The binder in this exercise, a nanobody, covers a surface made mostly of strands and loops on a DUF2187 domain-containing protein from Loigolactobacillus. All structures and binding outcomes here come from prediction, and none from measurement.

Target sequence: MFMAIEVGNLVRCKANGNMEADFSGTVEKVYENSALIAVTEYDEKDNMNIEDLQHKVIISLTKMKPIKAQK

Starting nanobody: QVQLVESGGGLVQAGGSLRLSCAASGNISSRYVMGWYRQTPGSQRELVATIVMRRGGPAGNTNYVDSVKGRFTISGDNAKNTVYLQMSSLKPEDTAVYYCNLLQRSSSGDEVYAYWGQGTQVTVSS

Co-folded model of the target and the binder:
Amino acid sequence: MFMAIEVGNLVRCKANGNMEADFSGTVEKVYENSALIAVTEYDEKDNMNIEDLQHKVIISLTKMKPIKAQK
Amino acid sequence: QVQLVESGGGLVQAGGSLRLSCAASGNISSRYVMGWYRQTPGSQRELVATIVMRRGGPAGNTNYVDSVKGRFTISGDNAKNTVYLQMSSLKPEDTAVYYCNLLQRSSSGDEVYAYWGQGTQVTVSS
Repeated sequence: MFMAIEVGNLVRCKANGNMEADFSGTVEKVYENSALIAVTEYDEKDNMNIEDLQHKVIISLTKMKPIKAQK
Repeated sequence: QVQLVESGGGLVQAGGSLRLSCAASGNISSRYVMGWYRQTPGSQRELVATIVMRRGGPAGNTNYVDSVKGRFTISGDNAKNTVYLQMSSLKPEDTAVYYCNLLQRSSSGDEVYAYWGQGTQVTVSS
């Protein structure tokens, strides 16, 4: 793996069964093959999904990548 | 292409209050997310609060880390691209550098860009 995902990282995540579009958030917990994401950036089509999930999504580590800070 | 200017940090007694401000300028899209993160030495940045910002609309959905719920309030002025963090009932555990963050998507939607402010120190003494 090029870079490990750690608590506190900002990540962009691919849509999964719980979210209709890609989303972004902050890693809250890391598990063996997945992570709990506190979702902060999401498409309006997921407004109800985010409410139902209370802004938390567990998603595979293979479906996320770090967001790089812009200068 | 986007600049964030933070203010409002300082030294305060436990139980006290502070209000942080962050103004965004530059190439800002019609819908974006602003937020506050905090960091102590030797630790990763921790999410504190976020708010969905939208040109021409009211402030959008907010989200908070559990440890600040009921004590901190994030709000936004969409006309000024500015967010505020009202911090009340402050505890020594809230001592950290607080960073403003802005997340917005590229026009294609394929990329998310993250911008950070310089940080402002909040110190809560007992």

Residues are numbered sequentially along each chain, with no antibody numbering scheme. In the starting model, the nanobody's framework lies against target residues including L10, T26 and T40. CDR1 and CDR2 reach the stretch from T40 to E44, while CDR3 meets R12, D22, E41, I67 and Q70. Each variant is built on the reference, the best design so far, and compared with it.

## Variant 1: Y113→L

Y113→L appears to compromise predicted binding severely. In the reference, this CDR3 tyrosine packs against the target's Q70. Leucine is still hydrophobic but lacks the flat ring and hydroxyl, which may suit a glutamine neighbor better. The variant cannot be placed reliably on the target, so its contacts are unknown, and the starting design remains the reference.

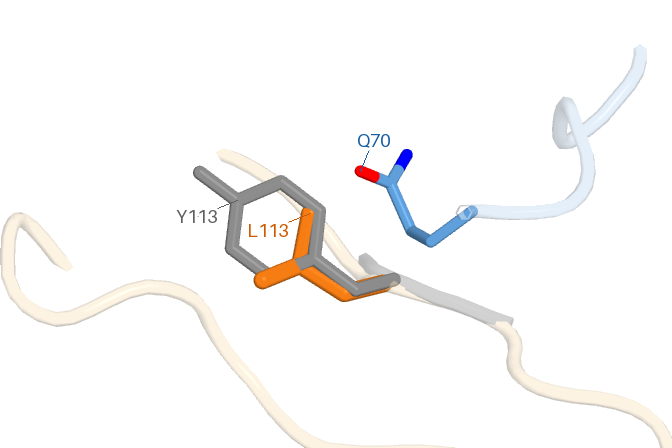
Y113→L near target Q70, overlaid on the reference pose, with the old side chain in gray, the new one in orange and target residues in blue. Only one of the repeated predictions is pictured each time, with dashes for its possible hydrogen bonds; the text goes by what most predictions agree on, which may be fewer bonds.

## Variant 2: T50→H/L103→M/G109→M

Following T50→H/L103→M/G109→M, the complex shows improved predicted binding. In CDR2, T50 touches only the target's T40, whereas the larger histidine also reaches target H55. In CDR3, L103 only grazes target L10, T40 and E41, while methionine packs against L10, perhaps because its flexible, unbranched chain settles more easily onto that leucine. Position 109 keeps its backbone hydrogen bond to target R12.

Closer packing is a plausible explanation, though this comparison cannot divide the credit. All three mutations enter the reference.

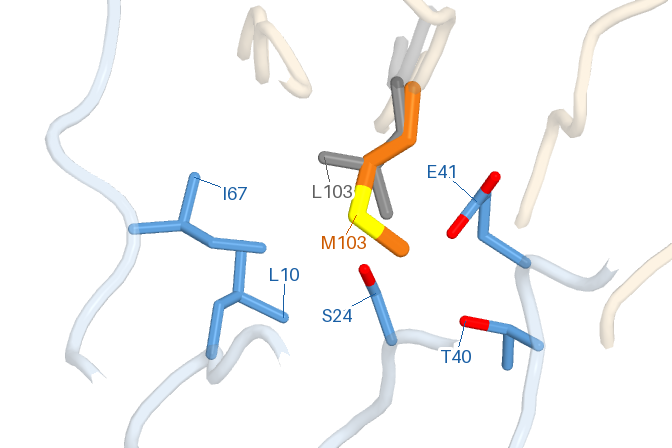
L103→M, with target L10, S24, T40, E41 and I67.

## Variant 3: R105→K/V112→N/Y113→F

Against the reference, R105→K/V112→N/Y113→F likely loses on predicted binding, and by a wide margin. No dependable pose emerges, so only the old CDR3 contacts can guide us. R105 forms a salt bridge with target E41 and a hydrogen bond to the backbone of D22, despite lying near the target's positively charged R12. V112 packs against target R12 and I67, and Y113 against Q70.

Lysine keeps the charge but loses arginine's broad hydrogen-bonding group, asparagine makes a hydrophobic contact polar, and phenylalanine drops a hydroxyl. Any of these could matter, and none is kept.

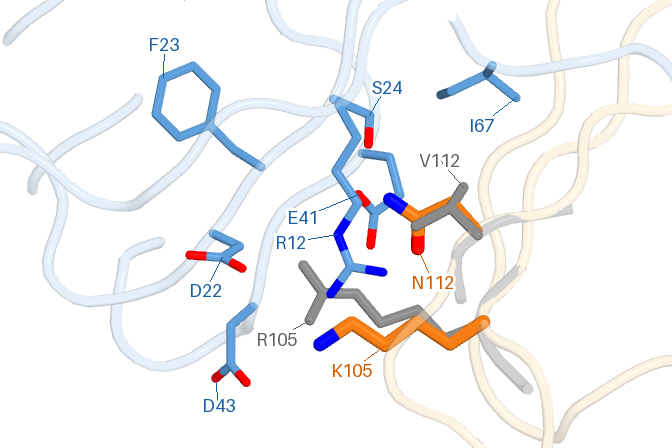
R105→K and V112→N, overlaid on the reference pose near target R12, D22, E41 and I67.

## Variant 4: R31→H/V33→P/A114→L

With R31→H/V33→P/A114→L in place, the binder plausibly binds far worse, and its modelled position becomes uncertain. In the reference's CDR1, R31 hydrogen-bonds to the backbone of target Y42 and lies against E44, while V33 packs on target T40 and E41. In CDR3, A114 makes a backbone-to-backbone hydrogen bond with target Q70.

Histidine shortens the reach, proline constrains the main chain, and leucine adds bulk where two backbones meet. The effects cannot be separated, and the reference stands.

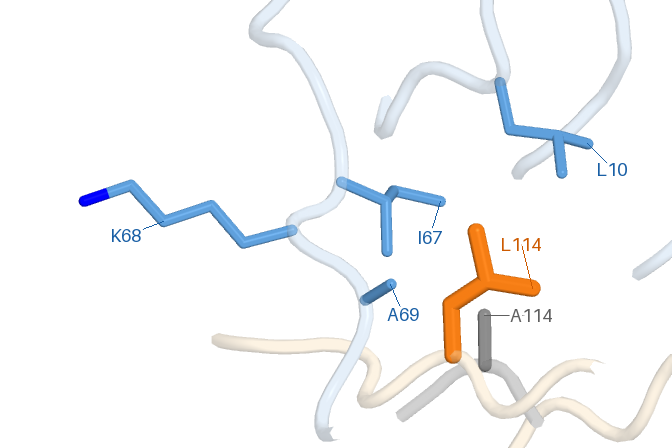
A114→L, with target L10, I67, K68 and A69.

## Variant 5: R105→A/D110→G/E111→R

The R105→A/D110→G/E111→R variant probably binds much worse, according to a prediction that yields no trustworthy pose. Alanine cannot reproduce R105's bonds to target E41 and D22. D110 hydrogen-bonds through its backbone to target R12, which E111 only brushes. Removing both acids and adding an arginine could leave this part of CDR3 poorly matched to that positive residue. The mutations are discarded.

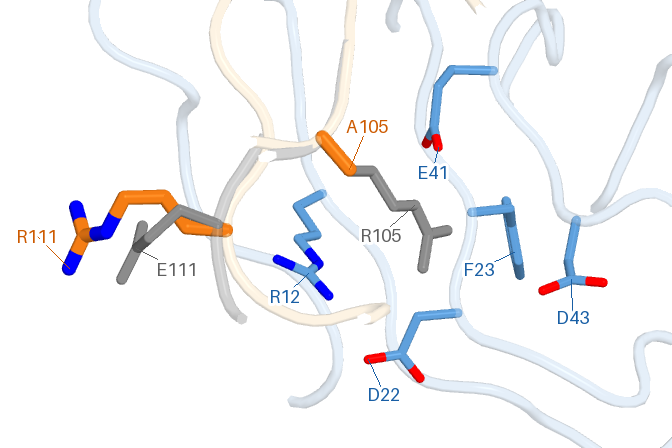
R105→A and E111→R, overlaid on the reference pose near target R12, D22 and E41.

## Variant 6: R105→T/D110→E

R105→T/D110→E appears to weaken predicted binding sharply, again leaving the pose unresolved. Glutamate preserves the charge at CDR3 position 110, whose backbone meets target R12 in the reference. Threonine, however, has neither the length nor the charge for R105's salt bridge to target E41. That makes position 105 the more obvious suspect, although the longer acid may contribute. The reference is unchanged.

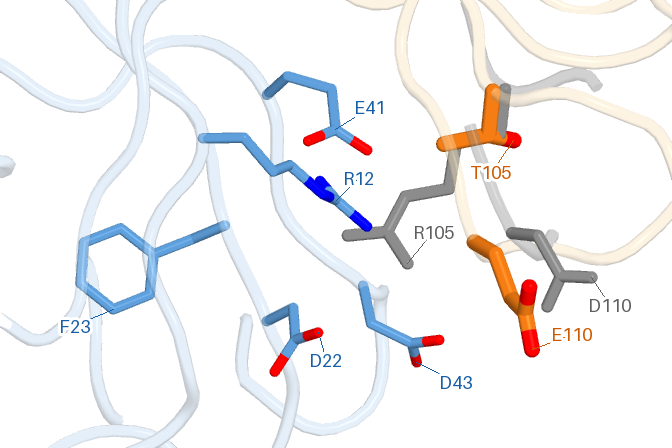
R105→T and D110→E, with target R12, D22 and E41.

## Variant 7: N101→F

Following N101→F, the complex shows greatly impaired predicted binding. N101, at the base of CDR3, makes only glancing contact with target L10. Phenylalanine might seem a natural partner for leucine, but it makes no stable contact with the target. Elsewhere, framework Q44 gains a hydrogen bond to the backbone of target V7. These contacts do not explain so large a loss. N101 stays.

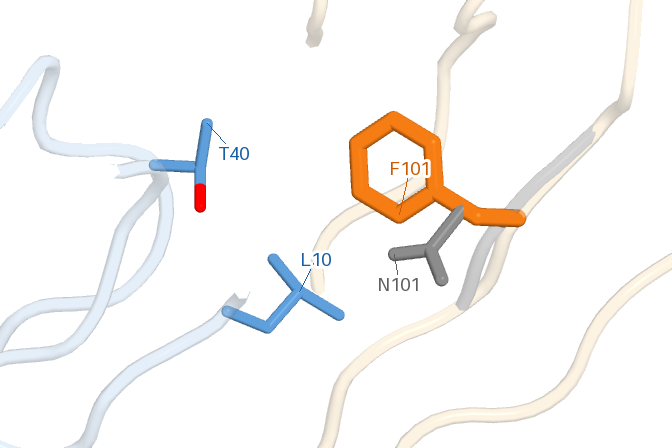
N101→F, with target L10 and T40.

## Variant 8: R105→S/V112→E/A114→F

Against the reference, R105→S/V112→E/A114→F likely loses heavily on predicted binding, with no reliable placement of the binder. Serine gives up R105's salt bridge to target E41. Glutamate at 112 could in principle pair with target R12, but it also puts a charge where valine packs against I67. Phenylalanine at 114 may crowd the backbone pairing with target Q70.

None is carried forward. Every replacement of R105 so far has fared badly, though always alongside other mutations.

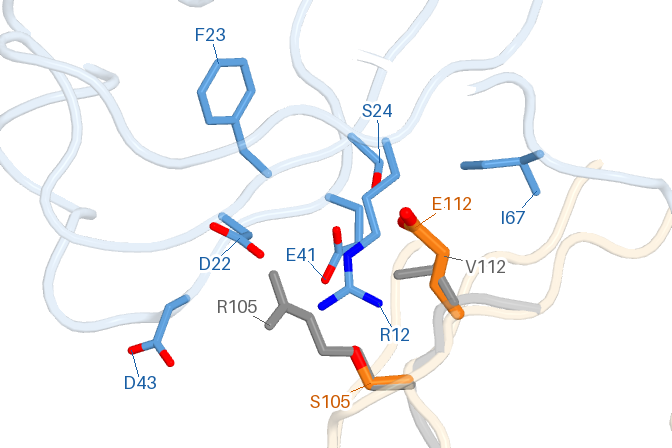
V112→E and R105→S, overlaid on the reference pose near target R12, D22, E41 and I67.

## Variant 9: V52→I/A114→G

With V52→I/A114→G in place, the binder is expected to bind far worse, and the model settles on no convincing pose. In the reference, CDR2 residue V52 just grazes target Y42, and A114 pairs with the backbone of target Q70. Isoleucine adds only one carbon. Glycine can still make a backbone hydrogen bond, but its flexibility may loosen CDR3. The pair is set aside with the cause unresolved.

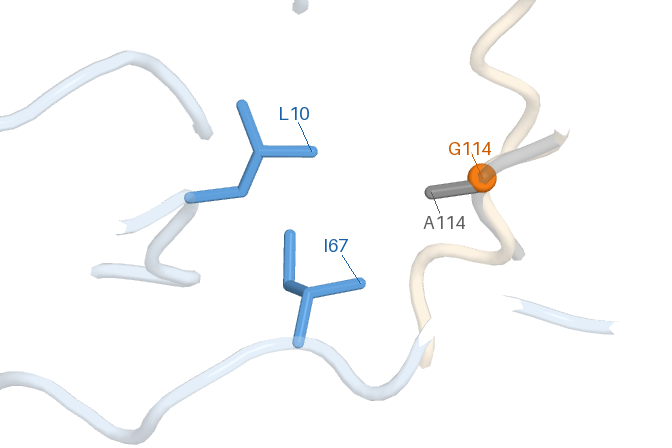
A114→G, overlaid on the reference pose near target L10 and I67.

## Variant 10: S29→E/V33→T

The S29→E/V33→T variant probably binds better, going by the prediction. Both positions are in CDR1, and 29 has no lasting target contact before or after. V33 packs against target T40 and E41. Threonine gives up the E41 contact but stays against T40 and hydrogen-bonds to its backbone, plausibly because it offers a hydroxyl within a valine-like shape.

CDR3 contacts shift too: R105 now packs against target D22, D110 gains a salt bridge with target R12, and M109 loses its backbone bond to R12. T33 offers the more direct explanation, but E29 cannot be ruled out. Both join the reference.

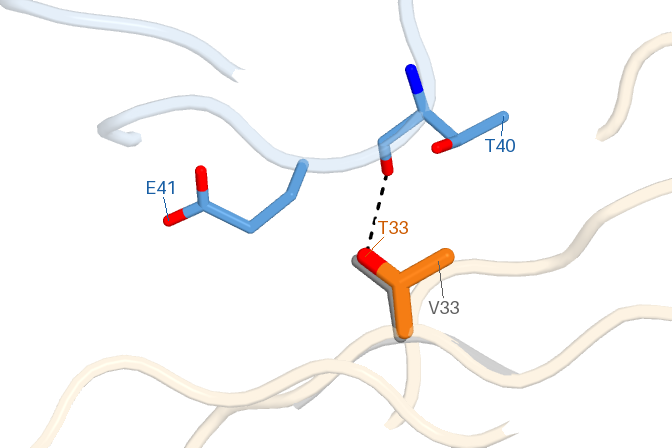
V33→T, with target T40 and E41.

## Variant 11: H50→T

H50→T appears to cut predicted binding substantially. Restoring the original CDR2 threonine keeps the contact with target T40 but loses the one with H55. Farther away, R105 stops packing against target D22, and E111 loses a salt bridge that it makes with target K65 in the reference.

This single reversion shows that histidine contributes in the current design, probably by spanning T40 and H55. H50 is retained.

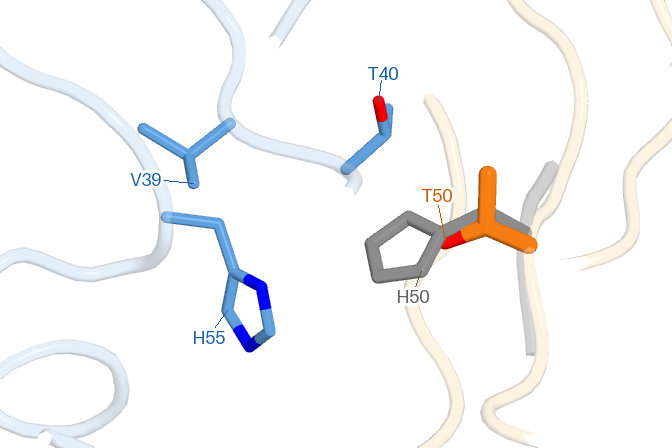
H50→T, with target V39, T40 and H55.

## Variant 12: V52→I

Following V52→I, the complex shows stronger predicted binding. Valine already packs against target Y42 in the current reference, and isoleucine does the same. No new partner appears, but the extra carbon may fit the aromatic ring more snugly. I52 enters the reference.

The same mutation is part of variant 9, which casts suspicion on A114→G there, although the background has also changed. A poor combination can conceal a useful mutation.

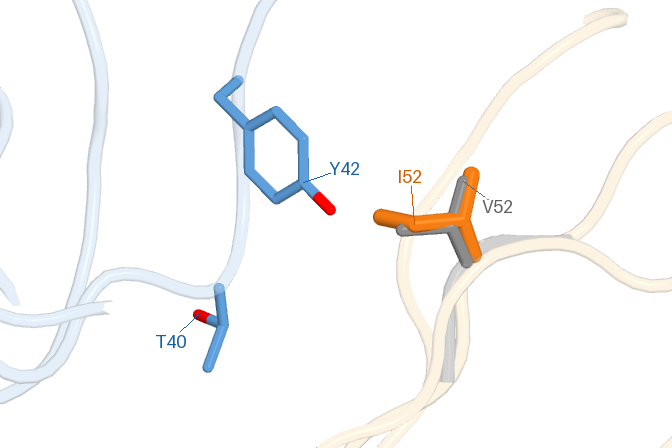
V52→I, with target T40 and Y42.

## Variant 13: I52→T/N101→S/Y115→S

Against the reference, I52→T/N101→S/Y115→S likely loses by a large margin in predicted binding. All three side chains shrink. Threonine at 52 only skims target Y42, serine at 101 loses the faint contact with target L10, and serine at 115 barely reaches target Q70, against which the tyrosine packs. The binder's Q1 gains a contact with target K71.

Thinner packing at several sites could account for the loss, though no single mutation can be blamed. The reference is kept.

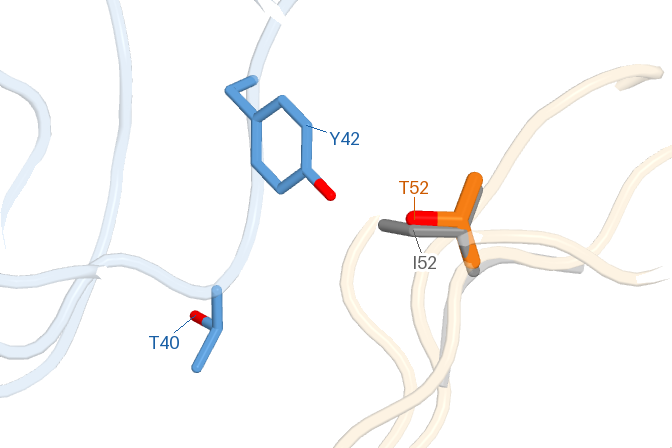
I52→T, with target T40 and Y42.

## Variant 14: R31→H

With R31→H in place, the binder plausibly binds much worse in the model. Arginine reaches from CDR1 to hydrogen-bond with the backbone of target Y42 and to pack and form a salt bridge with E44. Histidine, shorter and mostly uncharged, only brushes E44. Other binder contacts also disappear: H50 with target H55, M103 with E41, and E111 with K65.

R31 thus seems to help seat the wider interface, and its replacement may also explain part of the result for variant 4. Arginine stays.

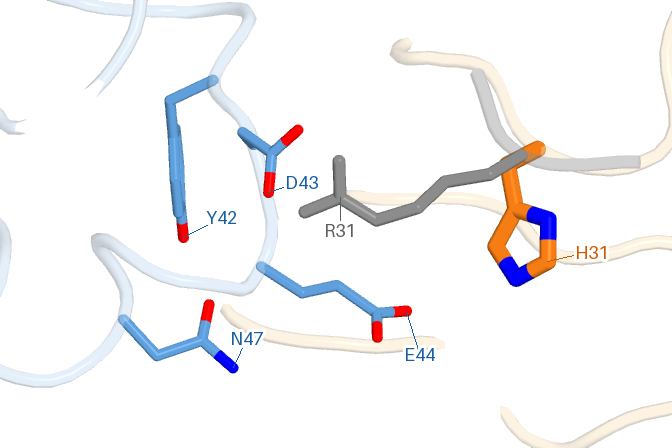
R31→H, with target Y42, D43, E44 and N47.

## Variant 15: M103→N/E111→D

The M103→N/E111→D variant probably binds far worse, and the prediction cannot position it with confidence. In the reference's CDR3, M103 packs against target L10 and E41, and E111 forms a salt bridge with target K65. Asparagine is a short, polar substitute beside a leucine, while aspartate keeps the charge but may fall short of the lysine. Either could be responsible, and neither is adopted.

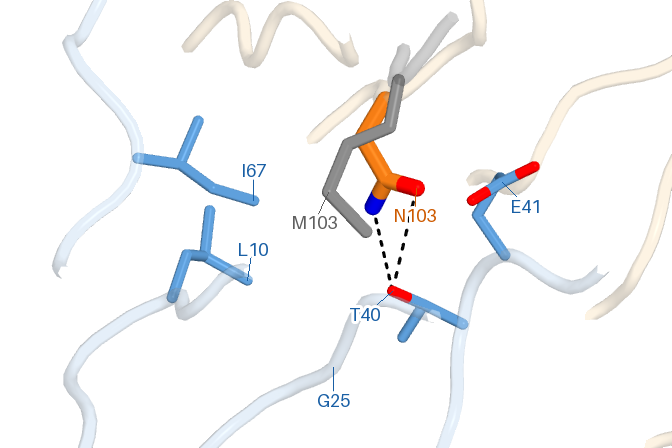
M103→N, with target L10, T40, E41 and I67.

## Variant 16: Y113→L

Y113→L appears to compromise predicted binding strongly on this background too. Unlike variant 1, it gives a readable pose, in which leucine still packs against target Q70 but nearby E111 loses its salt bridge with target K65. Tyrosine may therefore help hold CDR3 in shape as well as touch the target. Y113 is retained.

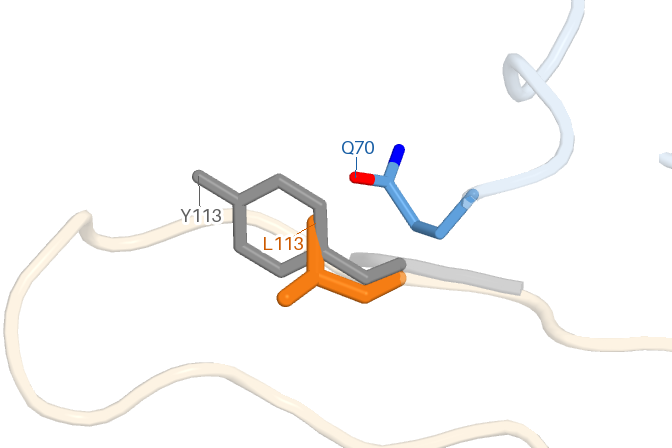
Y113→L, with target Q70.

## What the predictions favor on this target

The best design overall is variant 12, which carries S29→E/V33→T/T50→H/V52→I/L103→M/G109→M. It is predicted to bind far better than the starting nanobody, with a confidently modelled interface.

Final nanobody: QVQLVESGGGLVQAGGSLRLSCAASGNIESRYTMGWYRQTPGSQRELVAHIIMRRGGPAGNTNYVDSVKGRFTISGDNAKNTVYLQMSSLKPEDTAVYYCNLMQRSSSMDEVYAYWGQGTQVTVSS

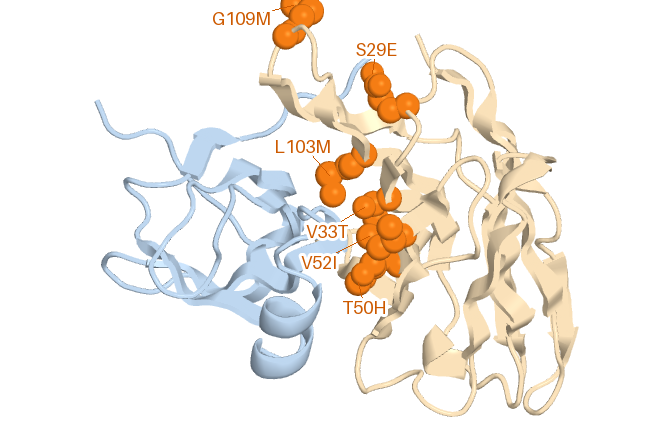
The whole final complex, with the target in pale blue, the binder in pale orange and the side chains that differ from the start as orange spheres.

Along the target's T40 to E44 stretch, the predictions favor a long, positive arginine at binder position 31 for E44 and the Y42 backbone. They also favor histidine at 50 to span T40 and H55, and hydrophobic isoleucine at 52 against Y42. Single mutations support each of these choices. A small hydrogen-bonding threonine at 33 suits the T40 backbone, although it was introduced only together with E29.

In CDR3, single mutations support keeping Y113 against target Q70 and N101 near L10. Combined mutations suggest, less firmly, keeping flexible, hydrophobic M103 against L10, R105 for D22 and E41, and the acids D110 and E111 for R12 and K65. The same holds for V112 against I67, and for small A114 and aromatic Y115 beside Q70. The framework contacts of Y37, L47 and W116 with target L10, T26 and T40 are present in both the starting and final models, but remain untested.

The changes to avoid are those that shorten the charged side chains, thin the packing on target Y42, H55 or Q70, or put a bulky ring at binder position 101. The predictions favor modest adjustments that fill out existing contacts while leaving the salt bridges intact.